Engineer: The target is an OmpA-like domain-containing protein from Oscillatoriophycideae, possibly just one domain of it: MEQIENYAQGKKGYIVQIIGHTDGEQNNRFQVSNLDDRLEKVIGNDNINNLTPASNVDLGLMRALAVVKELEKNPRLKQLGLKFRAYSAAQLYLPSGEYARVECYPDQTRRRIEIRFSPPAEKQ

The starting binder is a nanobody: EVQLVESGGGLVQAGGSLRLSCVASGIIDDNSAFAWYRQPPGNERDWVATIIAELILYADSVKGRFTVSRDNAKNTLYLQMNSLEPEDTATYYCWDIFDGIWGQGTLVTVSS

Folding the sequences together gives this model.
């Protein structure tokens, strides 16, 4: 395992993309997402546990956002000029990078966070 | 529902070492995101360390003295604490970032 500060050397202003992946397990079909109402508040200081996902897209984003909020607690990473951004890949990709088949069962090997360091303004 | 149980706390003299464990009912592996926090007596919880996928972060106050590791076969997260100081006295908690679940805590007391 490697300390993120070692990766950050020489990367002032880089965007650190935090990408949440899910398996194909379906969420509760009757659950209603509240992300449209609450997502921007969580970027501020609202508790991420107040979000209710209704899809694997929602869940992937919530996982990535939880990681972003945890990383933002480190003032040393702020001094290095890193910016953290949360993204969802949902259930679309296997760890190999291949497209996942349409399968609706739990698979914890697919539940992961992918971290990418990107130069600013080139990865929008 | 994931449950987390910390253990390994105790009384130790300054300069000593302890290894804390956090056992999860769910899966701890390379795809997991966990953190260690500590709460000194009468104070708020302080961040200690974070392990996300293959990356780790340490608070400045513990860097070089504390090491996070995990054993995927045992579903266990570890905190190795070396060169302990009285200021490290606290209840130590593990925290599941994805599910927002705290463990019960394990008390570490470092005597001078």
């Amino acid at each position: 395992m490697e300390q993120i500060e070692n990766y950050a050397q020489g990367k002032k202003g880089y965007i650190v993309q935090i990408i949440g992946h899910t398996d194909g397990e379906q969420n509760n079909r009757f659950q209603v997402s509240n992300l449209d109402d609450r997502l921007e508040k969580v970027i501020g200081n609202d508790n991420i546990n107040n979000l209710t996902p209704a899809s694997n897209v929602d869940l992937g984003l919530m996982r990535a956002l939880a990681v972003v909020k945890e990383l933002e607690k480190n003032p040393r990473l702020k001094q290095l000029g890193l910016k953290f951004r949360a993204y969802s890949a949902a259930q679309l990709y296997l760890p190999s990078g291949e497209y996942a088949r349409v399968e609706c069962y739990p698979d914890q090997t697919r539940r992961r966070i992918e971290i990418r360091f990107s130069p600013p303004a080139e990865k929008q | 529902e994931v449950q987390l149980v910390e253990s390994g706390g105790g009384l130790v003299q300054a300069g000593g070492s302890l290894r804390l464990s956090c056992v999860a009912s769910g899966i701890i592996d390379d795809n997991s995101a966990f953190a260690w926090y500590r709460q000194p007596p009468g104070n708020e919880r302080d961040w200690v360390a974070t392990i996300i996928a293959e990356l780790i972060l340490y608070a400045d106050s513990v860097k070089g003295r504390f090491t996070v590791s995990r054993d995927n076969a045992k579903n266990t997260l570890y905190l190795q604490m070396n060169s302990l100081e009285p200021e490290d006295t606290a209840t130590y908690y593990c925290w599941d970032i994805f599910d927002g679940i705290w463990g019960q805590g394990t008390l570490v007391t470092v005597s001078s």

Where does it sit?

Analyst: Its CDR2 lies against the target's N-terminal residues and helical V67 and L71. CDR3 meets target R63, A66 and E70, and CDR1 reaches Q108, R111 and R112. Numbering runs sequentially along each chain, without an antibody scheme. Every structure and binding effect here is computed, and none is measured.

Engineer: Each step mutates the incumbent, the best binder so far. Take I51->E/A53->W in CDR2, where I51 rests on target M1 and A53 grazes I113.

Analyst: The pair is expected to hurt badly, leaving no reliable binding pose. A charge beside methionine or a crowded tryptophan could be responsible.

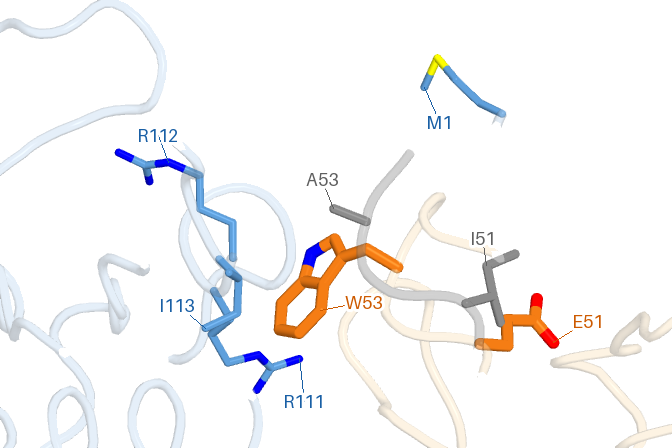
I51->E/A53->W near target M1 and I113, with old side chains gray, new ones orange and target residues blue. Each close-up shows one of several predicted models, with close polar atoms joined by dashes; the discussion ignores those that don't recur across predictions.

Engineer: What about N31->G in CDR1? The asparagine lies against target R111 and R112.

Analyst: It comes out ahead in the prediction and becomes the incumbent. G31 forms a backbone-to-backbone hydrogen bond with target I113, and binder I27 gains a backbone bond to Q108. Glycine's flexibility probably lets the loop approach the target strand.

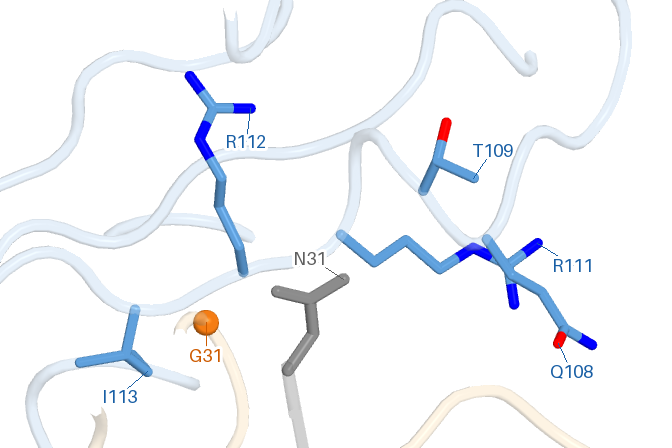
N31->G beside target R111, R112 and I113.

Engineer: And L55->D/L57->Y? Binder L55 touches target I4, Y7, I115 and F117, while L57 touches I4, N74 and L77.

Analyst: This falls far behind in the prediction, with no dependable placement. Burying aspartate among nonpolar groups is a plausible cause, though this step cannot separate the mutations.

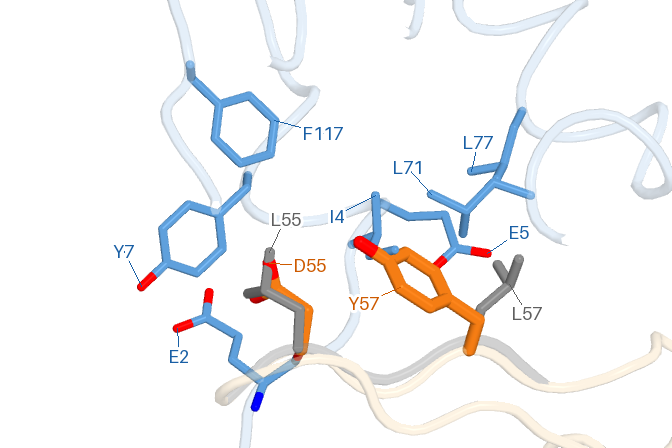
L55->D/L57->Y laid onto the earlier design's pose, near target I4, Y7, L77 and F117.

Engineer: Binder A53 only brushes target M1 and I115. What does A53->R do?

Analyst: The prediction is essentially unchanged, so alanine stays. Arginine hydrogen-bonds to the backbone of target I113 and leans on I115. The cost of immobilizing a long side chain may offset those contacts.

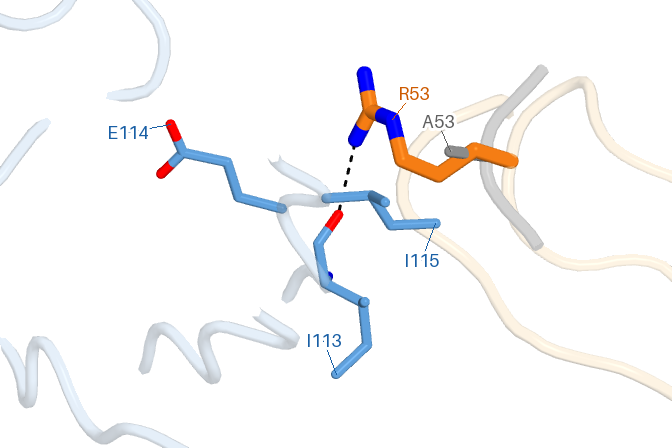
A53->R beside target I113 and I115.

Engineer: How does I52->L fare? That CDR2 isoleucine sits against target V67, L71 and I115.

Analyst: It is expected to hurt. Leucine keeps those neighbours and adds target I113, but binder L55 loses target F117. This hydrophobic patch seems sensitive to shape, even between isomers.

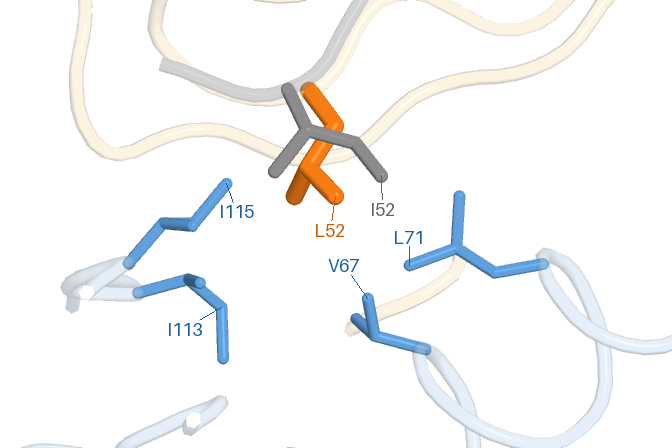
I52->L among target V67, L71, I113 and I115.

Engineer: Consider A53->G/I97->A. Binder A53 makes only glancing contact, and I97 in CDR3 covers target A66, V67 and E70.

Analyst: The variant comes out far behind, and the prediction finds no convincing pose. Stripping the isoleucine's cover from the helix may explain it, but glycine could also loosen CDR2.

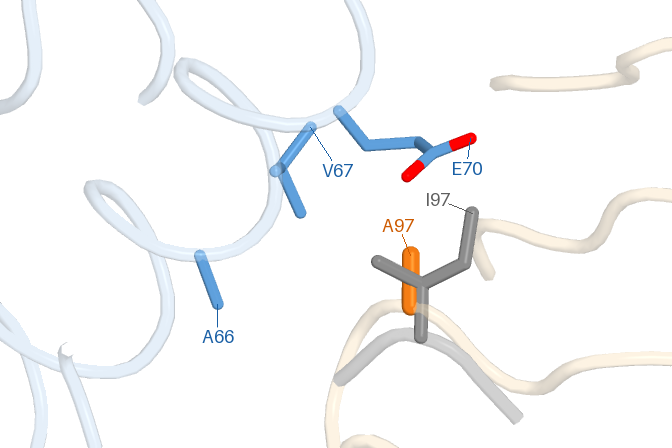
I97->A facing target A66, V67 and E70.

Engineer: What of I52->Y/Y58->F? Binder I52 occupies the patch at target V67, L71 and I115, and Y58 touches Q3.

Analyst: These are expected to hurt greatly, and the modelled placement is unreliable. Tyrosine may be too bulky for that patch, although the lost hydroxyl at 58 is not tested separately.

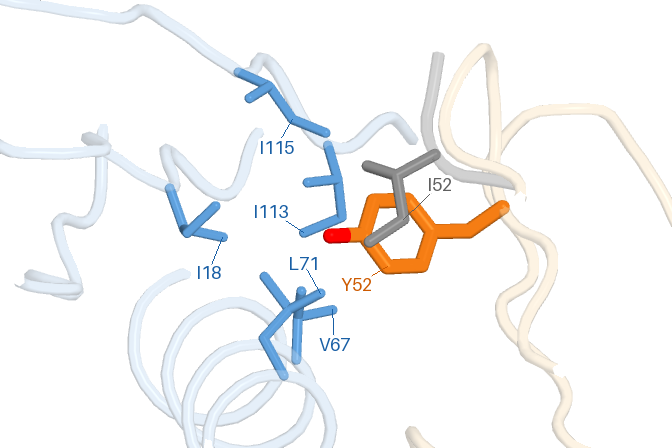
I52->Y near target V67, L71 and I115.

Engineer: Suppose L57->Y comes alone, replacing the leucine against target I4, N74 and L77.

Analyst: It draws level in the prediction and is not kept. Tyrosine retains those contacts, adds target L71 and hydrogen-bonds to the backbone of E70. Its tolerance here points to aspartate as the trouble in L55->D/L57->Y.

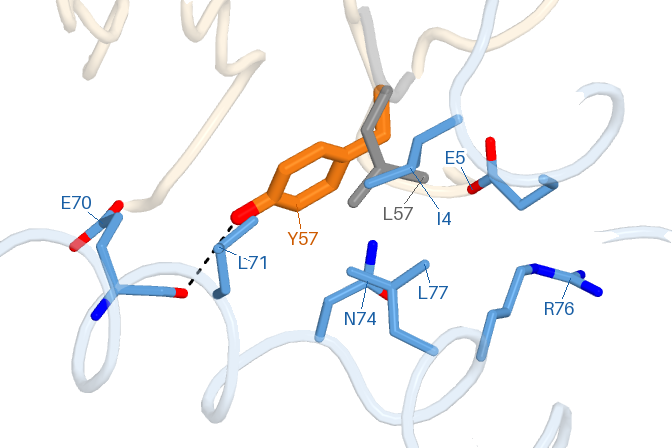
L57->Y near target I4, E70, L71, N74 and L77.

Engineer: Now L55->W/I56->G. Binder L55 spans target I4, Y7, I115 and F117; I56 touches M1 and pairs its backbone with E2 and I4.

Analyst: Little change is expected, so the incumbent holds. Tryptophan adds target E2 and Q3 but misses F117, while glycine keeps only the E2 bond. CDR1's bonds also shift, so gains and losses may cancel.

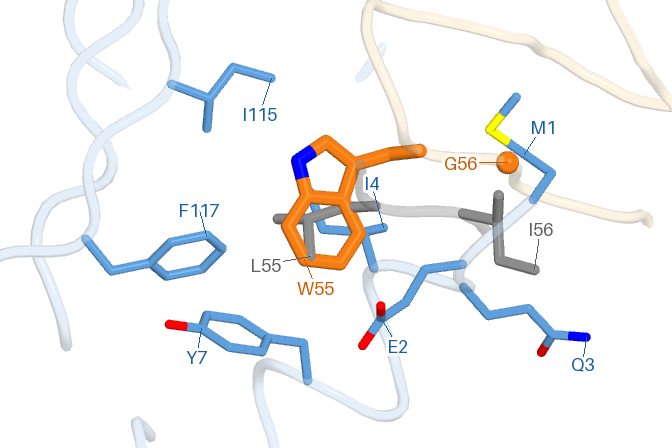
L55->W/I56->G along target M1, E2, Q3, I4 and Y7.

Engineer: And I27->S/E54->Y? Binder I27 lies on target Q108 and T109, with a backbone bond to Q108, and E54 pairs its backbone with E2.

Analyst: The prediction calls it a tie, and neither is retained. Serine scarcely reaches target Q108, while tyrosine preserves the E2 pairing and bonds to the backbone of I115. Binder G31 loses its bond to I113, so this may be another trade.

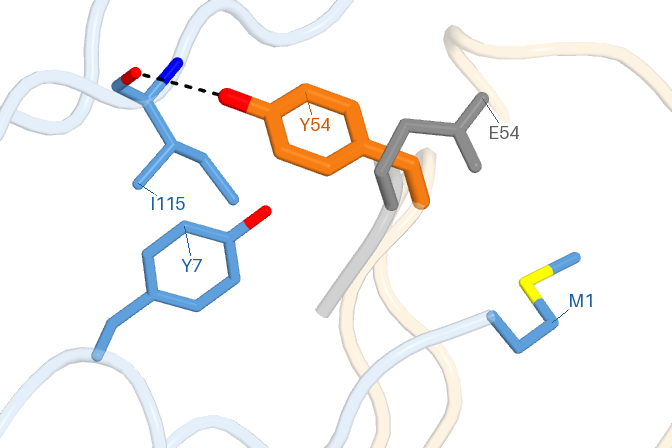
E54->Y near target M1, Y7 and I115.

Engineer: What happens with L55->V, replacing the leucine among target I4, Y7, I115 and F117?

Analyst: It comes out behind in the prediction. Valine holds target I4 and I115 but loses both aromatic residues, probably for lack of reach. CDR1 also gives up backbone bonds while gaining a salt bridge to target R111.

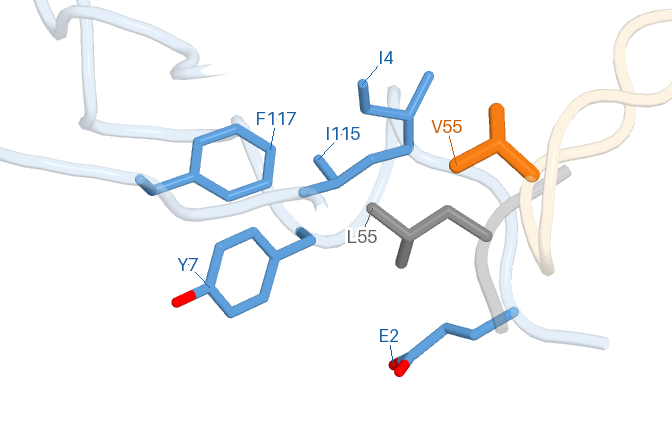
L55->V facing target I4, Y7, I115 and F117.

Engineer: How about I52->N, at the contact with target V67, L71 and I115?

Analyst: A large loss is expected, with no trustworthy pose. Asparagine is close to isoleucine in size, but its amide would likely shed water without finding hydrogen-bond partners there.

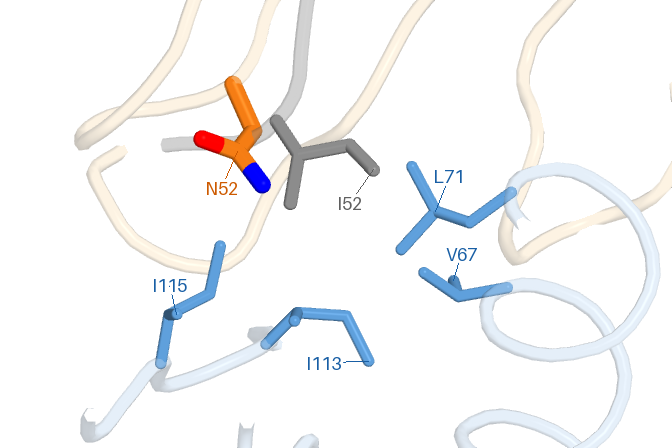
I52->N laid onto the earlier design's pose, near target V67, L71 and I115.

Engineer: Combine L55->V/L57->Y. The binder's leucines share target I4, with L55 also reaching Y7, I115 and F117, and L57 reaching N74 and L77.

Analyst: Together they are expected to hurt. Tyrosine adds target L71, but valine keeps only I4 and Y7. Given the single mutations, valine is the likely cause.

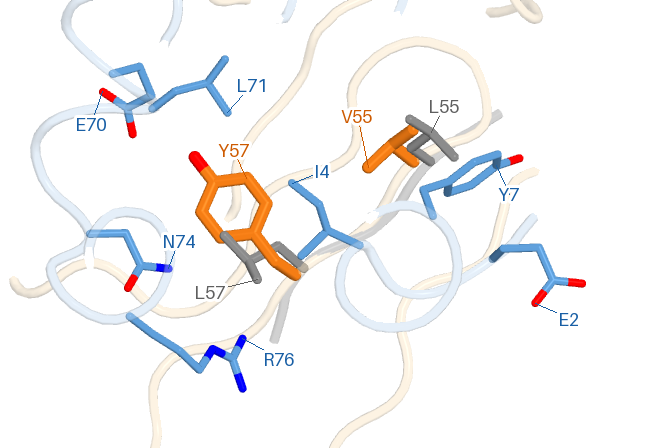
L55->V/L57->Y near target I4, Y7, L71 and N74.

Engineer: L55->I keeps the size of the residue meeting target I4, Y7, I115 and F117. Where does that land?

Analyst: Behind the incumbent in the prediction. Isoleucine touches only target I4, and binder E54 loses its backbone pairing with E2. Like valine, it branches right beside the backbone, which seems to suit this spot poorly.

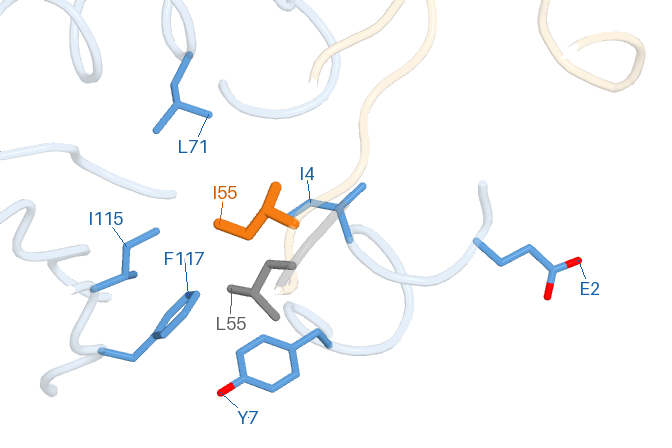
L55->I facing target I4, Y7, I115 and F117.

Engineer: Then L55->Y/F98->L? Binder L55 has those same neighbours, and F98 in CDR3 rests on target R63, R111 and I113.

Analyst: This pair is expected to help and becomes the incumbent. Tyrosine keeps all of leucine's contacts, and its ring may fit well beside target Y7 and F117. Binder L98 retains R63 and I113, exchanging R111 for R112. Neither mutation can be credited alone.

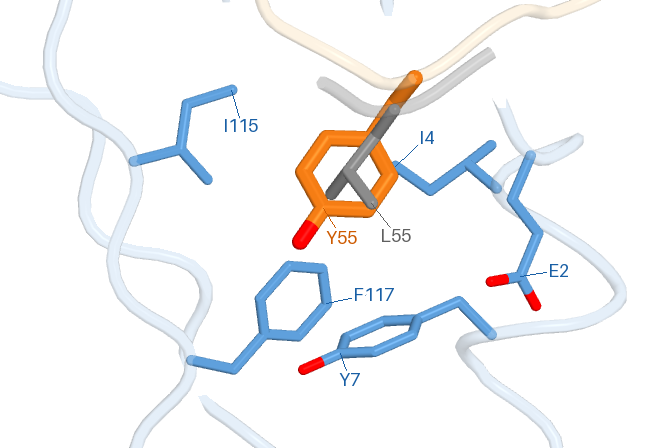
L55->Y among target I4, Y7, I115 and F117.

Engineer: What follows from I97->A/L98->F? Binder I97 covers target A66, V67 and E70, and L98 meets R63, R112 and I113.

Analyst: The design drops far behind in the prediction. Alanine only skims target A66 and V67, while phenylalanine keeps leucine's contacts and adds R111. Both variants containing A97 fare badly, suggesting the helix needs a larger side chain, though that mutation is never isolated.

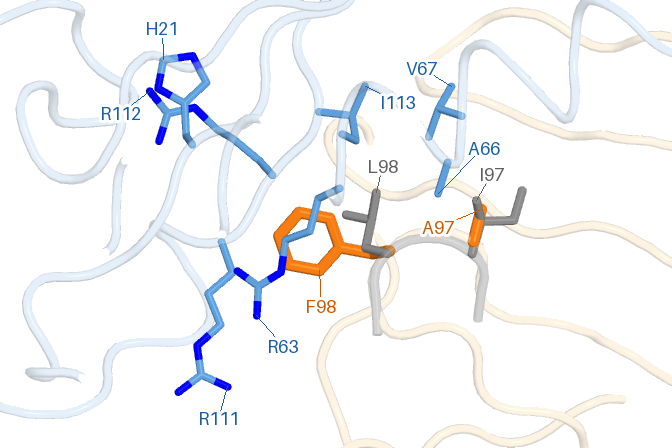
I97->A/L98->F near target R63, A66, V67 and I113.

Engineer: And I56->W? The isoleucine touches target M1, and its backbone bonds to E2 and I4.

Analyst: It is expected to make little difference, so isoleucine stays. Tryptophan preserves the bonds and spreads over target M1, E2 and Q3, but binder L57 loses L77 and Y58 loses Q3. The backbone may matter more than the side chain here.

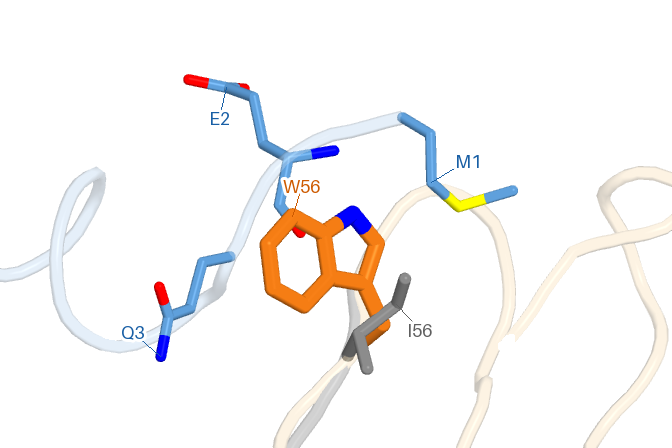
I56->W beside target M1, E2 and Q3.

Engineer: What about L57->Y/Y58->N? Binder L57 now touches target I4, L71, N74 and L77, and Y58 rests on Q3.

Analyst: The pair comes out ahead in the prediction and is kept. Tyrosine gives up target L77 but bonds to the backbone of E70, and N58 makes a backbone hydrogen bond to target R76. L57->Y alone is neutral on the earlier incumbent, so the gain may depend on asparagine or on the changed surroundings.

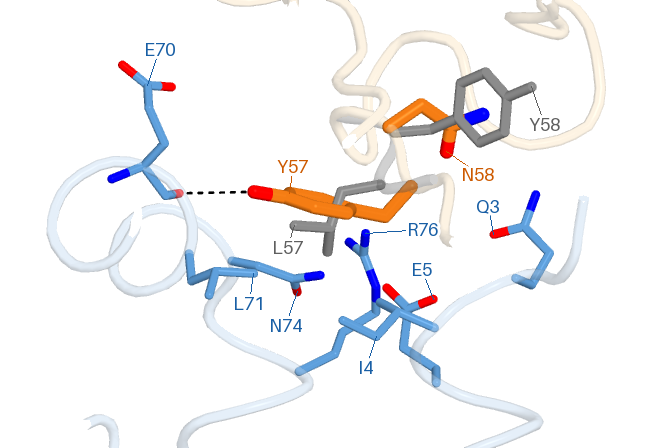
L57->Y/Y58->N near target I4, E70, L71, N74 and R76.

Engineer: Which design is best overall?

Analyst: The one carrying N31->G/L55->Y/L57->Y/Y58->N/F98->L, which comes out far ahead of the start in the prediction, with a confidently modelled interface.

Its sequence is: EVQLVESGGGLVQAGGSLRLSCVASGIIDDGSAFAWYRQPPGNERDWVATIIAEYIYNADSVKGRFTVSRDNAKNTLYLQMNSLEPEDTATYYCWDILDGIWGQGTLVTVSS

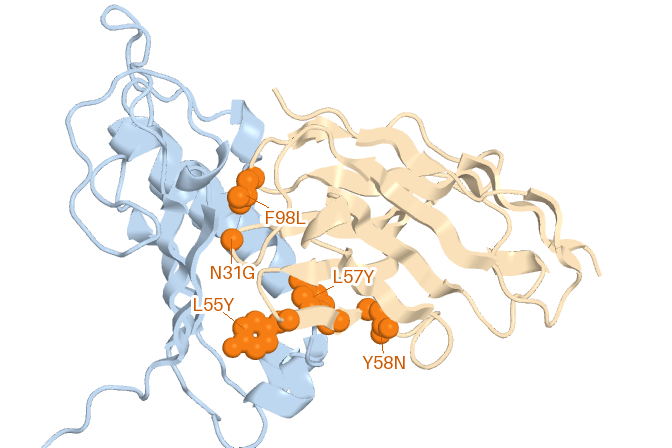
The final complex, with the target pale blue, the binder pale orange and side chains differing from the start as orange spheres.

Engineer: So what does this target want from a binder?

Analyst: The predictions favor well-fitted hydrophobic contacts bordered by backbone hydrogen bonds. Binder position 52 does best with isoleucine against target V67, L71 and I115. Position 55 suits leucine or, alongside L98, tyrosine, reaching target I4, Y7, I115 and F117. Isoleucine at 97 covers the helix at A66, V67 and E70.

Around that core, the predictions favor glycine at binder 31, bonding to the target strand at I113, and the pair Y57 and N58 near target E70 and R76. Binder 54 and 56 pair with the target's N-terminal backbone and appear to accept varied side chains. The best model also has binder Y37 hydrogen-bonded to target E70 and K73, with salt bridges from binder D60 to target R76 and binder D99 to target R63.

They disfavor leucine or asparagine at binder 52 and valine or isoleucine at 55. On evidence from paired mutations, also avoid tyrosine at 52, aspartate at 55, alanine at 97 and the combination I51->E/A53->W. Extra contacts at 53 or 56 alone bring no predicted gain.